The target was ribonuclease VapC from the Terrabacteria group.

Target sequence: MFYADTSALVKLVVIEPESEALLTWLGRRDAALATSDLARTELVRSVRRPAPEAVTQARDVLSRLLLVRADAQIFDEAARLMPPEVRSLDAVHLATALALGDDLEGIITYDLRMADASHSLGLETVSPEHHEAPSHTASDQETGHPKR

Starting nanobody, numbered sequentially along the chain: QVQLQESGGGLVQAGGSLRLSCTTSGFTYKNYVVSWFRQAPGEEREFVGEIRWGDGSTRYADSVKGRFTISRDNAKNTFYLQMNSLKTEDTAVYYCARLIEGFAPILAKVPNAPWGQGTQVTVSS

Nothing was measured in a laboratory: all structures and outcomes were computed predictions.

## Design 1: position 106

The first substitution was I to L at position 106 in the binder's CDR3 loop, where isoleucine lay against target L12, V14, I15 and L23. The result was a poorer predicted binder than the starting sequence, which remained the template, the best design so far. No reliable pose emerged, but since leucine is equally large and nonpolar, its different branching was the likely cause.

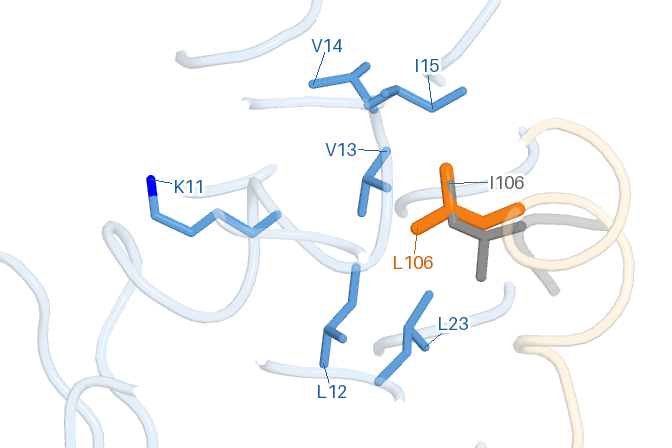
I to L at position 106 near target L12, V14, I15 and L23, with the old side chain gray, the new one orange and target residues blue. Here and below, any dashes link polar atoms that lie close in one sampled model; only those that persist from model to model count as bonds in the text.

## Design 2: position 105

CDR3 residue P105 rested against target Q57. Changing P to S at position 105 gave a far poorer predicted binder that could not be placed with confidence. Proline's ring restricts the backbone, so serine may have loosened the loop.

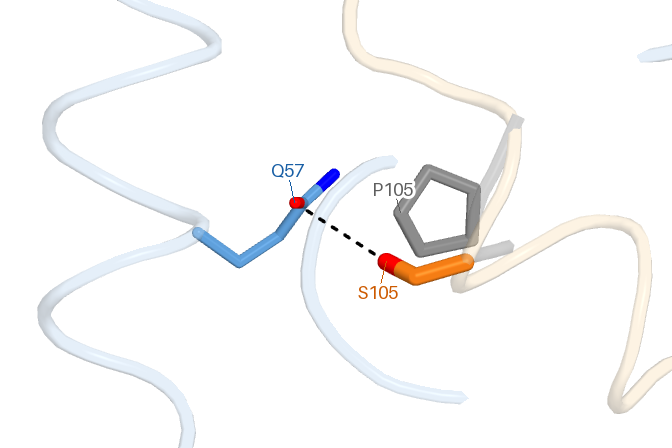
P to S at position 105, beside target Q57.

## Design 3: positions 29 and 114

This design combined Y to R at position 29 in CDR1 with P to I at position 114 in CDR3. The tyrosine had contacted target A32, while the proline grazed target E20 and T24. The pair made a much poorer predicted binder. Its pose was uncertain, and the two effects could not be separated.

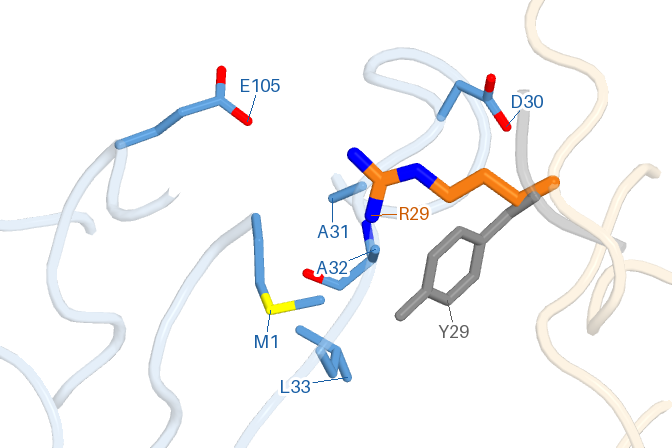
Y to R at position 29, overlaid on the template's pose near target D30, A31 and A32.

## Design 4: position 114

The same proline, at the edge of target E20 and T24, was then changed alone: P to N at position 114. A far poorer predicted binder resulted, with no dependable pose. So large an effect from so light a contact suggested that proline supported the shape of CDR3.

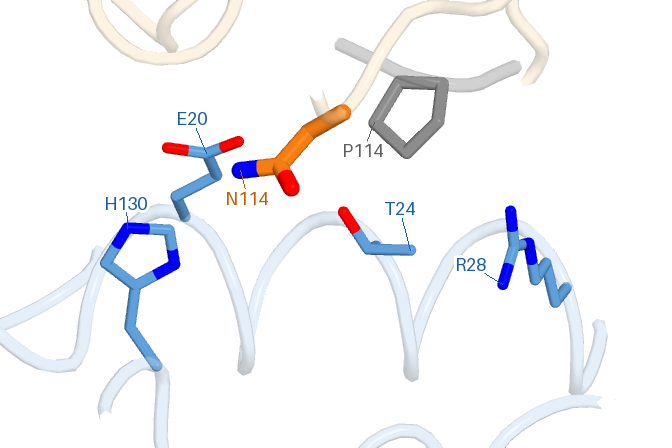
P to N at position 114, overlaid on the template's pose near target E20, T24 and R28.

## Design 5: positions 100 and 103

Two CDR3 substitutions came together, I to M at position 100 and F to L at position 103. The isoleucine had touched target L33, and the phenylalanine target L12 and V61. This was a better predicted binder and became the template.

M100 reached target L65 as well as L33, while L103 kept target L12 and exchanged V61 for L23. Binder V110 and P114 also gained contact with target L23. A flexible methionine and a smaller leucine may have let the loop settle onto this hydrophobic surface, though neither could be credited alone.

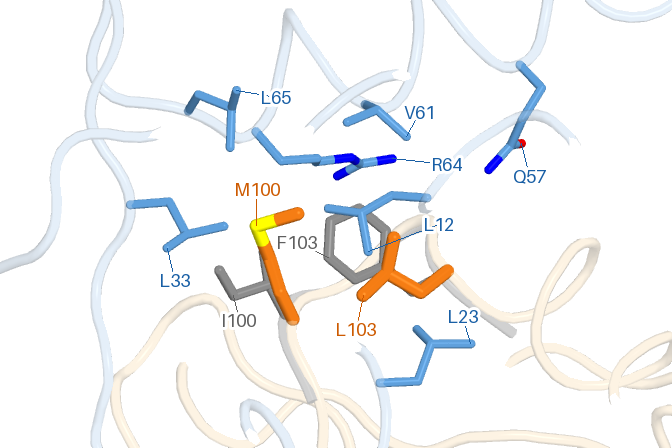
I to M at position 100 and F to L at position 103, among target L12, L23, L33, V61 and L65.

## Design 6: position 28

In CDR1, T28 only brushed target D30. Substituting T to R at position 28 produced a better predicted binder, which was carried forward. The arginine formed a salt bridge with target E105 and a backbone hydrogen bond to target D30. Binder V2 and Y32 gained packing against D30, while binder R98 lost a hydrogen bond to the backbone of target R29. Arginine's reach and positive charge probably suited this acidic patch.

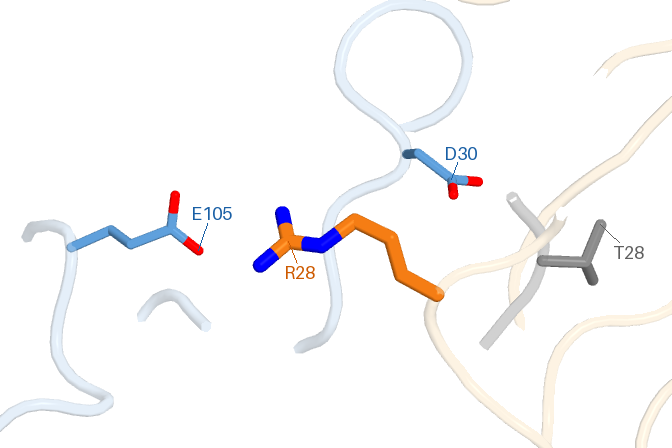
T to R at position 28 near target D30 and E105, with the previous binder overlaid on the new pose.

## Design 7: position 110

Next came V to N at position 110, where the CDR3 valine sat against S19, E20 and L23 of a target helix. The variant was a much poorer predicted binder and lacked a trustworthy pose. A polar amide was probably ill suited to covering the nonpolar L23.

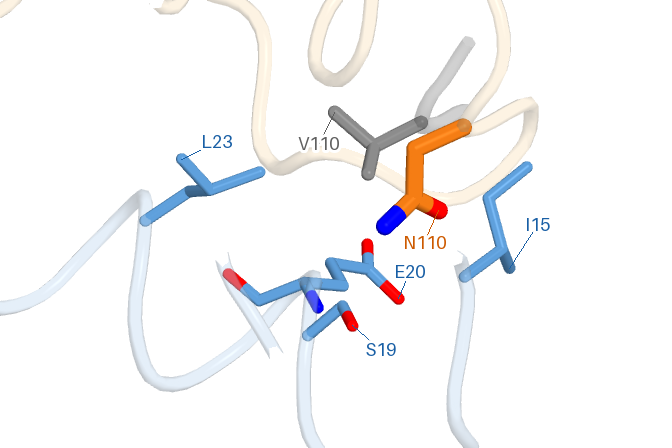
V to N at position 110, near target I15, S19, E20 and L23.

## Design 8: position 32

CDR1 residue Y32 lay against target D30 and A31 and hydrogen-bonded to the A31 backbone. With Y to W at position 32, the design was a comparable predicted binder, and the template stayed unchanged. Tryptophan preserved the packing but not the hydrogen bond, and binder R28 lost its links to target D30 and E105. The contacts did not explain why these losses cost so little.

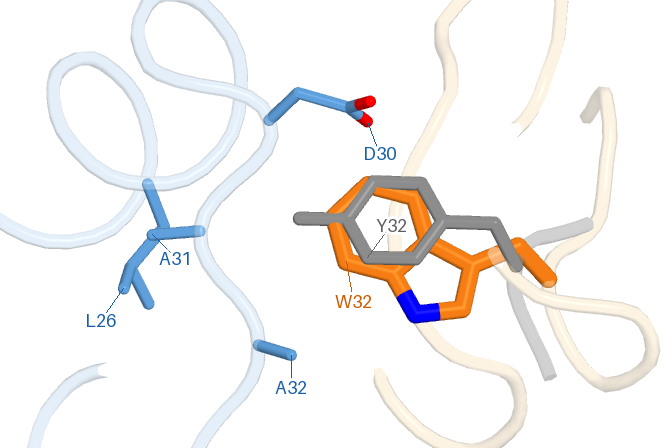
Y to W at position 32, beside target L26, D30, A31 and A32.

## Design 9: position 106

Substituting I to V at position 106 shortened the side chain that met target L12, V14, I15 and L23. It yielded a poorer predicted binder. Valine lost V14 while keeping the other contacts, suggesting that isoleucine's branching was not enough without its length.

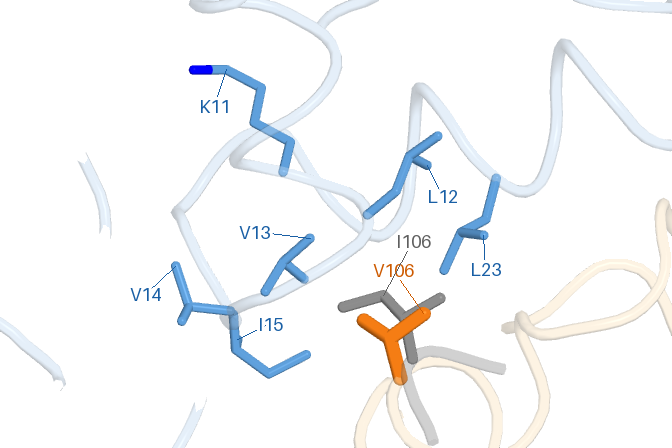
I to V at position 106, among target L12, V14, I15 and L23.

## Design 10: position 105

The proline against target Q57 was replaced again, this time P to L at position 105. The design was a poorer predicted binder than the template. Leucine only skimmed Q57, although binder N112 gained a backbone hydrogen bond to target T24. With both polar and nonpolar replacements faring worse, proline's ring seemed the important feature.

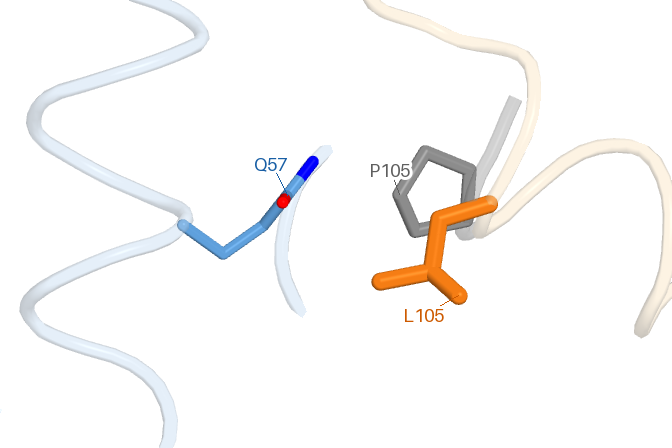
P to L at position 105, beside target Q57.

## Design 11: position 106

I to L at position 106 was repeated on the current template, whose isoleucine still touched target L12, V14, I15 and L23. Here it made a far poorer predicted binder. Leucine reached the same residues, but binder P105 lost target Q57 and binder V110 lost target S19. Accommodating its shape may have displaced other parts of the loop.

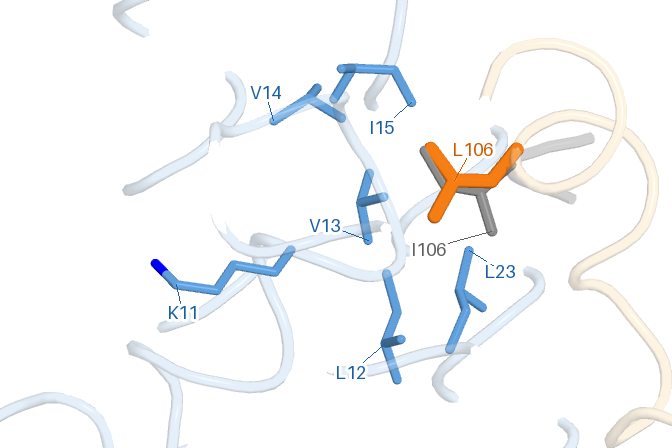
I to L at position 106, among target L12, V14, I15 and L23.

## Design 12: positions 102 and 107

This design paired G to I at position 102 with L to I at position 107, both in CDR3. The glycine had made a backbone hydrogen bond to target Q57, and the leucine lightly touched target L23. Together they gave a much poorer predicted binder with no reliable placement. Isoleucine may have crowded the glycine site, but either substitution could have been responsible.

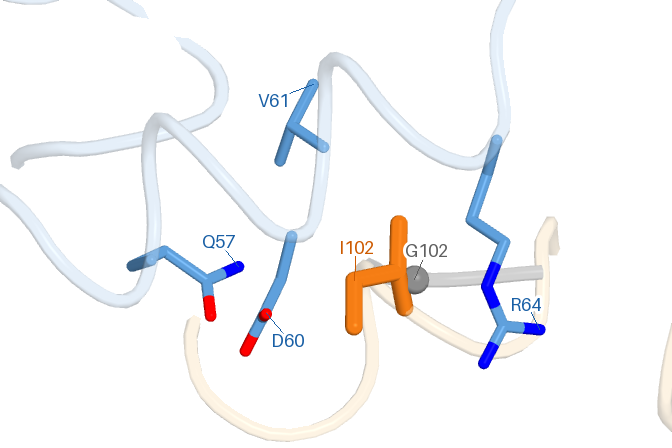
G to I at position 102, near target Q57, D60, V61 and R64.

## Design 13: position 113

A to G at position 113 removed a methyl group from a CDR3 residue that grazed target T24. A better predicted binder emerged and became the template. Glycine made only faint contact with target T24 and R28, while binder M100 gained packing against target R64. Added backbone freedom may have helped the loop fit elsewhere.

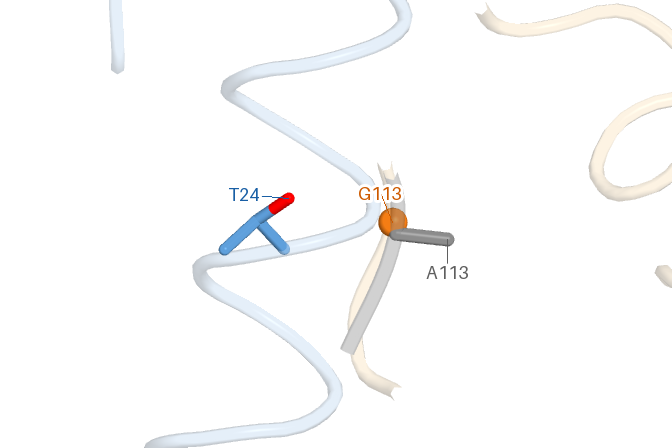
A to G at position 113, beside target T24.

## Design 14: position 100

Binder M100 now nestled against target L33, R64 and L65. Changing M to W at position 100 gave a far poorer predicted binder. Tryptophan contacted target A32, L33 and L65 and hydrogen-bonded to the A31 backbone, but left R64. Binder Y32 also lost packing with target A31, and binder L103 with target L12. The bulky ring probably made its contacts at its neighbours' expense.

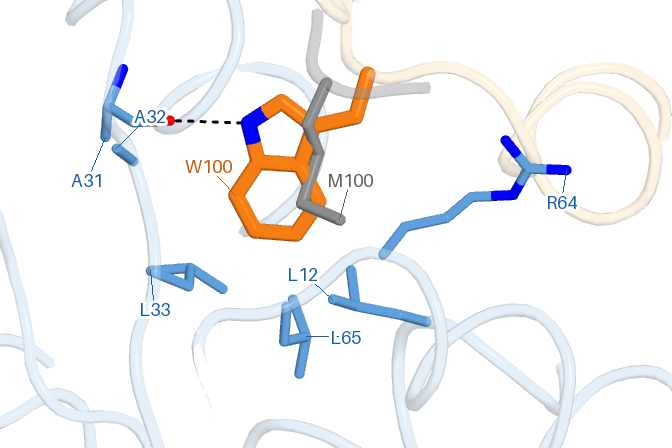
M to W at position 100, among target A31, A32, L33, R64 and L65.

## Design 15: position 106

I to L at position 106 was tried on the template carrying G113, again replacing the side chain against target L12, V14, I15 and L23. The outcome was a poorer predicted binder. Leucine traded V14 for target V13 and Q57, while binder M100, L103 and P105 lost target R64, L12 and Q57, respectively. Its shape again appeared to disturb the wider loop.

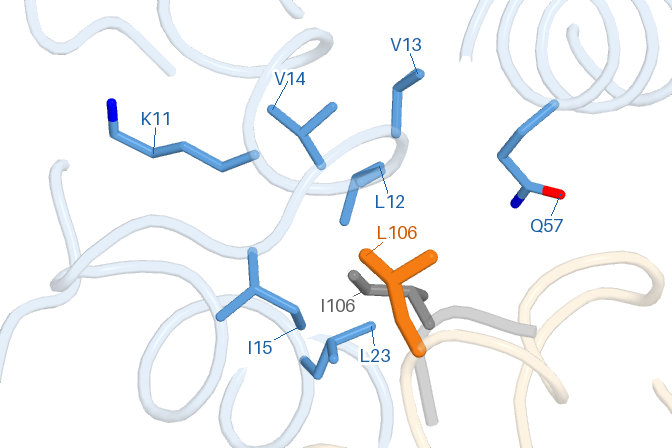
I to L at position 106, near target L12, V13, V14, I15, L23 and Q57.

## What the predictions favored

Design 13 was the best overall and a far better predicted binder than the start. It carried T to R at position 28, I to M at position 100, F to L at position 103 and A to G at position 113.

Final sequence: QVQLQESGGGLVQAGGSLRLSCTTSGFRYKNYVVSWFRQAPGEEREFVGEIRWGDGSTRYADSVKGRFTISRDNAKNTFYLQMNSLKTEDTAVYYCARLMEGLAPILAKVPNGPWGQGTQVTVSS

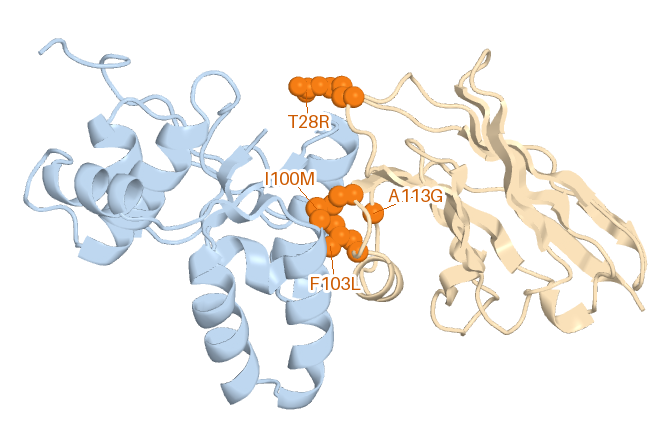
The final complex, with the target pale blue, the binder pale orange and side chains that differ from the start as orange spheres.

The predictions favored a CDR3 that covered the target's hydrophobic surface with closely fitted nonpolar side chains: isoleucine at 106 against target L12, V14, I15 and L23, valine at 110 near target L23, and the jointly introduced methionine at 100 and leucine at 103. They also favored prolines at 105 and 114 and glycine at 113, probably for loop shape.

Around this core, they favored a long, positive side chain at binder position 28, facing target E105. Modelled salt bridges also joined binder R98 to target D30 and binder E101 to target R64, though neither was varied. Position 32 accepted either tyrosine or tryptophan.

The changes to avoid, by these predictions, were leucine or valine at 106, a bulky tryptophan at 100, a polar asparagine at 110 and replacement of either proline. Arginine at 29 and isoleucines at 102 and 107 were disfavored in the combinations tried, but their individual effects remained unknown.